Mutating a minibinder against a bacterial HEPN domain-containing protein

The starting design was an 80-residue minibinder that laid its first two helices against a mostly helical face of a bacterial HEPN domain-containing protein. All structures and outcomes here were computed rather than measured, so every verdict on binding is a prediction from a modelled interface.

Target sequence: MMITSHRDKIARLNSLRARLDPLEDFELWFWSTMTAGTNAVNAALHHAGLTKEESAFPSQPGVYSVATGDSGNAFRSELRALGDVLHVGRPPVPGTIPPDIAEMMTVMEIIEHYRDPCTRGDMAIDRQTVSACDKAYLRCAALLETRLGGARA

Starting binder: MRRLTPEELARRLMRYVESMASSNPELGVPLVEDMVEILMEFADELDEEEKEKMAKQILKQARKWPGVDAEGLYRRFMAR

Backbone model:
């Protein structure tokens, strides 16, 4: 997606997050927070020139529908290393990752660590879990705004 | 923490779309698409019957929004 489209989506997801009770609506709050952070990492990587703004079909966050070469009208889902990989940690990116983007990825890994225990397992959700995820996301979002508003490194 | 059924998750999320879009109607289409993307994260936890129920609720709710390709969103969700 275009950097401006990522920012617009982050703004919409932040509006949703503000309406959710993070304890009562944890699954929706968590995935909204994860998706917003994924969009922030992607926007930062596009800005740094490490990835290109995607011109393929509009897709779900992190997954692109791409035409299969020999199938004609068939499409496959493709996990893009930089648009959709934060479910499993740091995406494979060729080249040197700038320190601000490396920190964004590190804080998103904190959120990723809670995914399976809290959304698929039996780990109880409490304010410490919500606070850790929210703090990590807010740091990620702040790093993006610094990158987009400051001189290019 | 309370676990919602697939249909309840889809309905609750779409009610937030309606509330948010009432203040900014031009956001309705992108908000529906954003919310379906969030629901796709749950698809990996669902069996085929539950997935079909969520997809049908997505289709029902998305059809209320002019400019949303509701059938396209249904197909994308089911292909997950």
């Amino acid at each position: 997606m275009m950097i401006t489209s990522h920012r617009d989506k982050i703004a919409r997801l932040n509006s949703l997050r503000a309406r959710l009770d993070p304890l009562e609506d944890f699954e929706l709050w968590f995935w909204s927070t994860m998706t917003a952070g994924t969009n922030a990492v992607n926007a930062a990587l596009h800005h740094a020139g490490l990835t290109k703004e995607e011109s393929a079909f509009p897709s779900q966050p992190g997954v692109y529908s791409v035409a299969t070469g020999d199938s004609g009208n068939a499409f496959r889902s493709e996990l893009r290393a930089l648009g959709d990989v934060l479910h499993v940690g740091r995406p494979p990116v060729p080249g040197t990752i700038p320190p601000d983007i490396a920190e964004m990825m590190t804080v998103m890994e904190i959120i990723e660590h809670y995914r399976d225990p809290c959304t698929r397992g039996d780990m109880a959700i409490d304010r410490q879990t919500v606070s850790a995820c929210d703090k990590a996301y807010l740091r990620c979002a702040a790093l993006l705004e610094t990158r987009l508003g400051g001189a290019r490194a | 923490m309370r676990r919602l059924t697939p249909e309840e998750l889809a309905r609750r999320l779409m009610r937030y779309v309606e509330s948010m879009a009432s203040s900014n109607p031009e956001l309705g289409v992108p908000l529906v698409e954003d919310m379906v993307e969030i629901l796709m994260e749950f698809a990996d936890e669902l069996d085929e019957e539950e997935k079909e129920k969520m997809a049908k609720q997505i289709l029902k709710q998305a059809r209320k929004w002019p400019g949303v390709d509701a059938e396209g969103l249904y197909r994308r969700f089911m292909a997950r």

On binder helix 1, Leu9, Leu13, Tyr16 and Met20 covered a patch around target Leu16, Leu20 and Leu28. Helix 2 set Phe42 against target Trp31, while its acidic residues paired with target Lys9, Arg12 and Arg120. Below, residues belong to the binder unless marked as the target's, and the parent sequence means the best design at that point.

1. Asp44 to Glu with Glu45 to Leu ranked worse than the starting design. Glu44 gained a salt bridge to target Arg115, while Leu45 still lay against target Arg120 but could not pair with its charge. The lost pairing may have outweighed the new one, though neither mutation was tested alone.

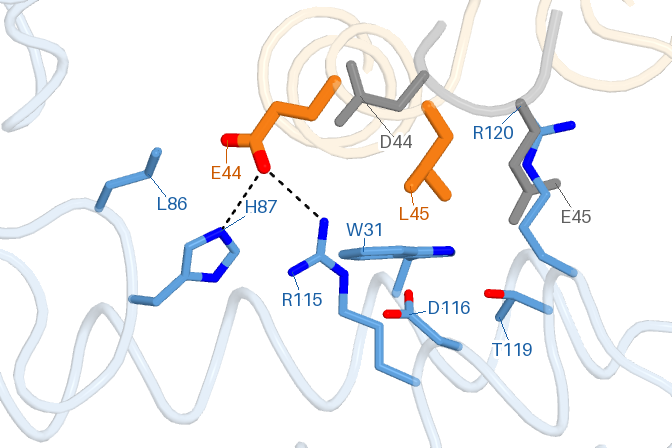
Asp44 to Glu and Glu45 to Leu near target Arg115 and Arg120, with old side chains gray, new ones orange and target residues blue. Only one of the repeated predictions is pictured each time, with dashes for its possible hydrogen bonds; the description keeps to bonds found in a majority of the models.

2. With Tyr16 to Ala and Leu31 to Asp, predicted affinity fell sharply. Tyr16 had covered target Leu16, Arg19 and Leu20, and Leu31 had rested on target Arg12. The variant could not be placed reliably, so lost nonpolar packing is only a plausible explanation.

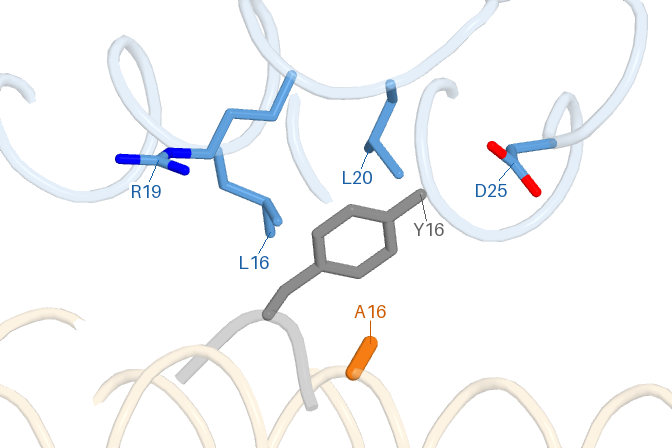
Tyr16 to Ala, overlaid on the parent's pose, with target Leu16, Arg19, Leu20 and Asp25.

3. Met20 to Glu left the ranking about level. Packing against target Ser15, Leu16 and Arg19 gave way to a salt bridge with that arginine. The binder shifted, bringing Glu37 against target Lys9 and Thr35 but drawing Tyr16 off target Leu20 and Asp25, so gains and losses may have cancelled.

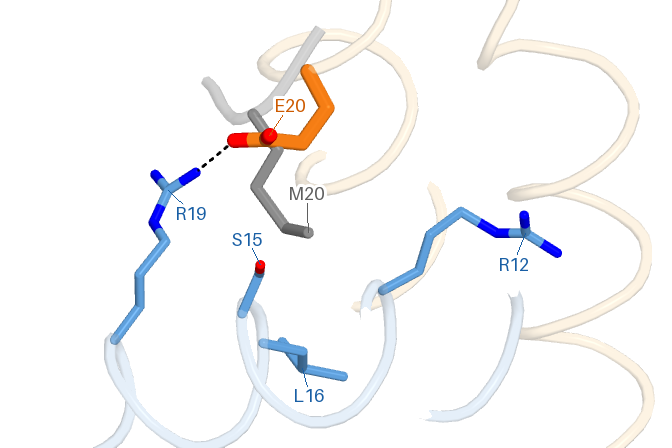
Met20 to Glu beside target Ser15, Leu16 and Arg19.

4. Tyr16 to Ala alone was inferior by the score. Alanine only grazed target Leu16, Arg19 and Leu20, and the hydrogen bond to target Asp25 disappeared, as did the salt bridge from Asp34 to target Lys9. In this parent sequence, the ring apparently supplied coverage that a methyl group could not.

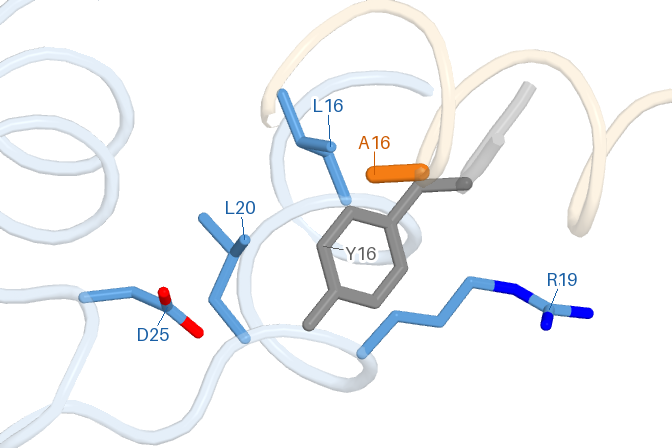
Tyr16 to Ala facing target Leu16, Arg19, Leu20 and Asp25.

5. Met20 to Tyr plus Glu37 to Met ranked far worse. No dependable binding arrangement emerged. A rigid ring may have fitted poorly where methionine had lain along target Ser15, Leu16 and Arg19, and Met37 lacked the charge to pair with target Lys9, but the two effects could not be separated.

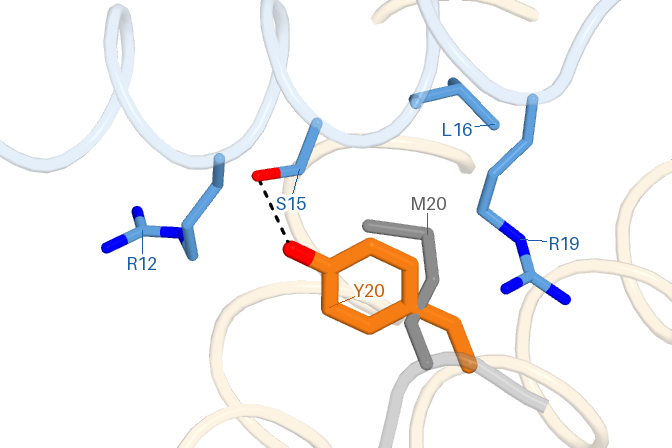
Met20 to Tyr with target Arg12, Ser15, Leu16 and Arg19.

6. Arg12 to Lys and Glu45 to Asp improved the modelled interface, and both entered the parent sequence. Lys12 kept the salt bridge to target Asp25 and the contact with target Leu28, while Asp45 stayed paired with target Arg120. Shorter side chains of the same charge may have fitted more neatly, but the unchanged contacts did not explain the gain.

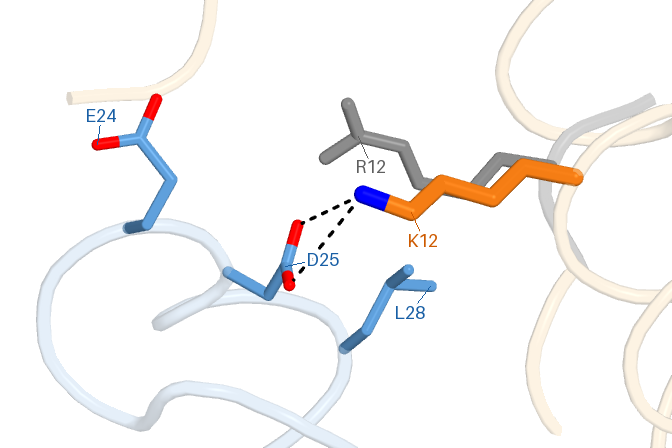
Arg12 to Lys near target Glu24, Asp25 and Leu28.

7. Met20 to Glu, made on this new parent, was expected to reduce affinity. Glutamate again exchanged packing for a salt bridge to target Arg19, and the binder moved. Ser19 gained a hydrogen bond to that arginine, but Tyr16 left target Leu20. Here the polar gains seemingly fell short of the lost packing.

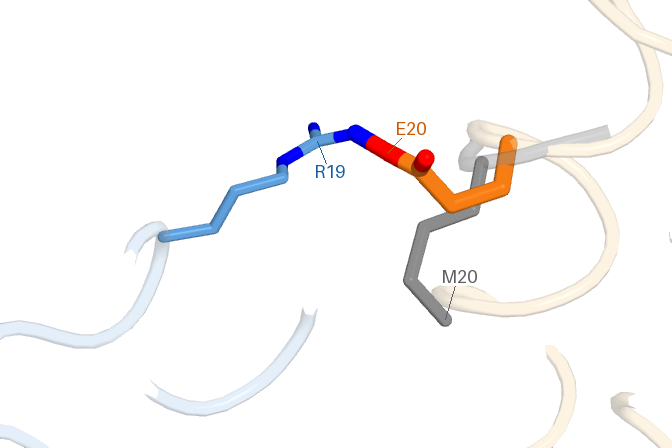
Met20 to Glu by target Arg19, with the old binder superimposed on the new pose.

8. Pro30 to Gly made the modelled interface deteriorate severely. Proline had sat against target Arg12, which glycine scarcely reached, and Phe42 lost touch with target Leu28. Glycine is also much more flexible, so it may have loosened helix 2 as well as removing contact surface.

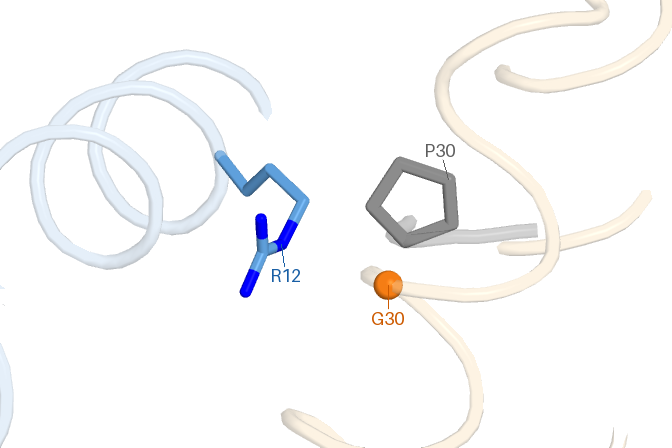
Pro30 to Gly next to target Arg12.

9. Met1 to Gln together with Arg3 to Leu ranked worse. Neither original residue held the target firmly in the parent, and Gln1 found no lasting partner. Leu3 reached target Thr119 and helix 2 gained some packing, although Phe42 came off target Leu28. These mixed changes offered no clear cause.

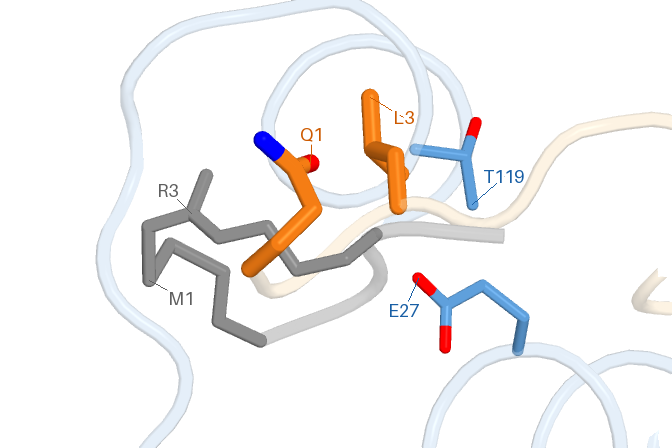
Met1 to Gln and Arg3 to Leu with target Glu27 and Thr119, the old binder overlaid on the new pose.

10. With Ser19 to Glu and Phe42 to Val, predicted affinity rose, and both were carried forward. Serine had only brushed target Arg19, whereas glutamate formed a salt bridge to it. Val42 kept contact with target Glu27 and Trp31 but not Leu28. Pairing with the arginine while retaining Met20 is an attractive explanation, though the valine may also have contributed.

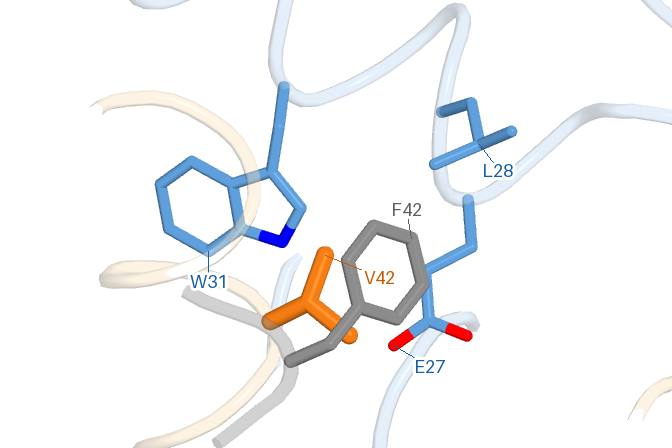
Phe42 to Val against target Glu27, Leu28 and Trp31.

11. Leu9 to Gln was superior by the score and joined the parent sequence. Glutamine still lay on target Leu28, and its amide added a hydrogen bond to target Glu27, which probably suited this border between nonpolar and acidic surface. Lys12 and Ile38 also gained packing, while Asp34 lost its salt bridge to target Lys9 and Val42 left target Trp31.

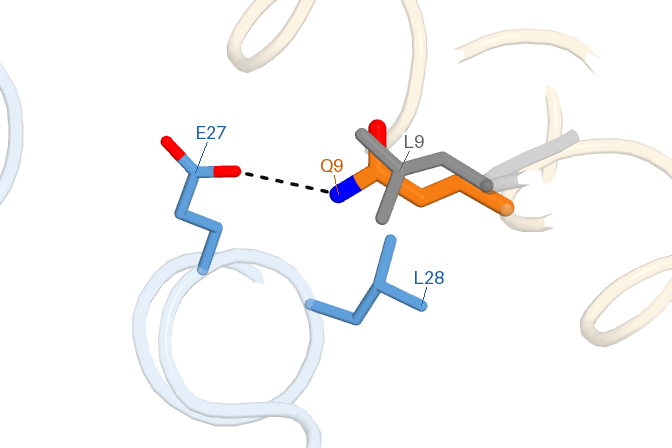
Leu9 to Gln beside target Glu27 and Leu28.

12. Met20 to Glu combined with Glu52 to Arg made little difference to predicted affinity, and neither was kept. Glu20 made its familiar trade of packing for a salt bridge with target Arg19, and Tyr16 gained a hydrogen bond to the backbone of target Leu16. Position 52, on helix 3, had no stable contact with the target in either form.

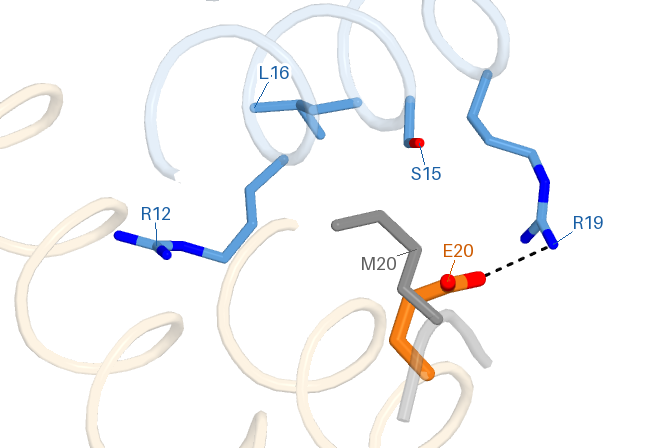
Met20 to Glu among target Arg12, Ser15, Leu16 and Arg19.

13. Leu4 to Met with Leu13 to Ala ranked about even, so the parent stayed. Position 4, in a loop, was marginal to the interface, while Ala13 retained target Leu28 but no longer reached target Leu16. New contacts from Tyr16 to target Asp25 and from Ile38 to target Trp31 may have compensated.

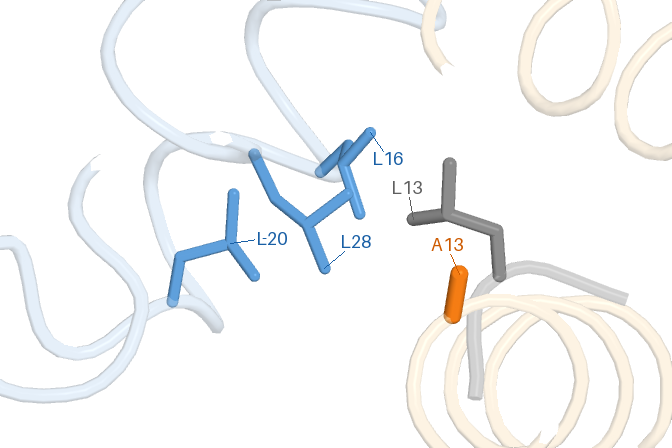
Leu13 to Ala over target Leu16, Leu20 and Leu28.

14. Tyr16 to Ala, repeated on the current parent, left predicted affinity essentially unchanged and was not adopted. Alanine touched target Arg19 but gave up target Leu16 and Leu20. This time Leu13 reached target Leu20 and Lys12 paired with target Glu24, which may explain why the penalty of trial 4 did not recur.

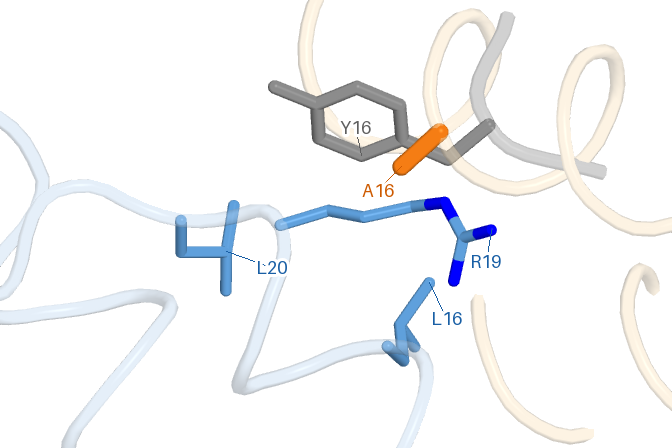
Tyr16 to Ala near target Leu16, Arg19 and Leu20.

15. Leu13 to Val and Asp45 to Glu were together expected to reduce affinity. Val13 lost target Leu16. Glu45 held on to target Arg120 and avoided the aspartate's close approach to the like-charged target Glu27, and Ile38 gained packing, so the contacts explained little. Since alanine had been tolerated at position 13, valine's weaker preference for helices or the reversal at position 45 seemed likelier causes than lost bulk.

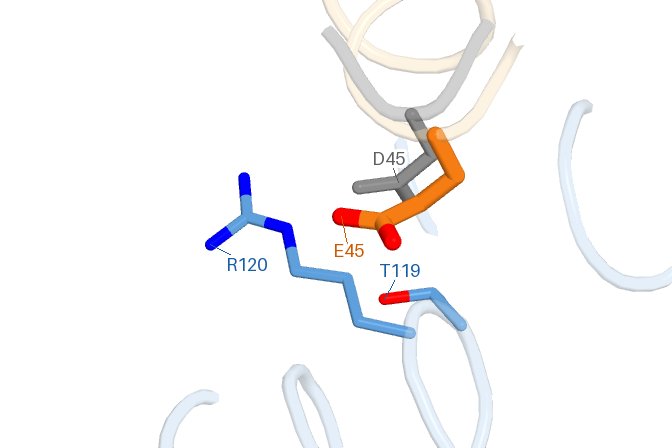
Asp45 to Glu by target Thr119 and Arg120.

16. Met20 to Glu on its own ranked on a par with the parent sequence, which was retained. As in trial 12, it paired with target Arg19 while Tyr16 bonded to the backbone of target Leu16. Across the backgrounds tried, this exchange appeared at most to repay the loss of methionine's packing.

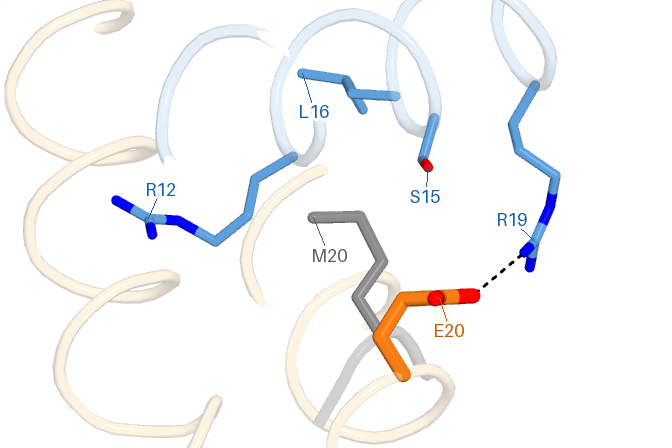
Met20 to Glu alongside target Ser15, Leu16 and Arg19.

17. After Met1 to Trp and Glu41 to Ile, the modelled interface deteriorated. Met1 had rested on target Leu23 and Glu24, whereas Trp1 hydrogen-bonded to target Glu27 and lay on target Leu28, the very contacts that Gln9 now lost. Ile41 touched target Trp31 as glutamate had. Tryptophan may have displaced a useful neighbour, though a cost from isoleucine could not be excluded.

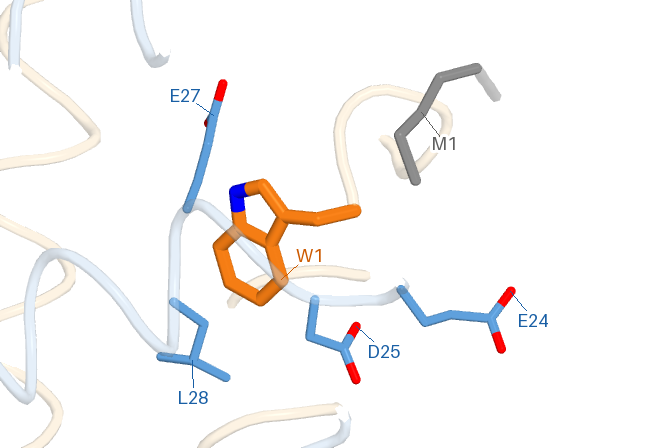
Met1 to Trp with target Glu24, Asp25, Glu27 and Leu28, the old binder superimposed on the new pose.

The best design overall came from trial 11 and carried Leu9 to Gln, Arg12 to Lys, Ser19 to Glu, Phe42 to Val and Glu45 to Asp. It ranked far better than the start, and its interface was predicted with confidence.

Final binder: MRRLTPEEQARKLMRYVEEMASSNPELGVPLVEDMVEILMEVADDLDEEEKEKMAKQILKQARKWPGVDAEGLYRRFMAR

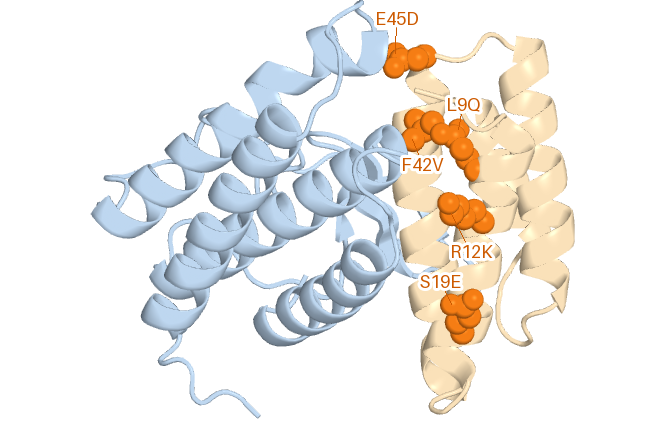
The final complex, with the target pale blue, the binder pale orange and side chains that differ from the start as orange spheres.

For this target, the predictions favored a nonpolar centre bordered by matched charges. Leu13, Tyr16, Met20, Met35 and Ile38 covered the patch around target Leu16 and Leu28. Around it, Lys12 met target Asp25, and acidic residues at 19, 34, 37 and 45 met target Arg19, Arg12, Lys9 and Arg120, respectively. Position 9 did better with glutamine, which could both pack and hydrogen-bond, and this was the only gain traced to a single mutation. Lys12 with Asp45, and Glu19 with the smaller Val42, were favored as pairs.

The predictions also favored keeping proline at 30 rather than glycine, and gave no reason to swap Met20 for glutamate. The Tyr16 ring mattered in the starting design but was dispensable in the final one. With less certainty, because they came in paired mutations, the changes to avoid were aspartate at 31, tyrosine at 20, valine at 13, tryptophan at 1 and removal of the negative charge at 37 or 45.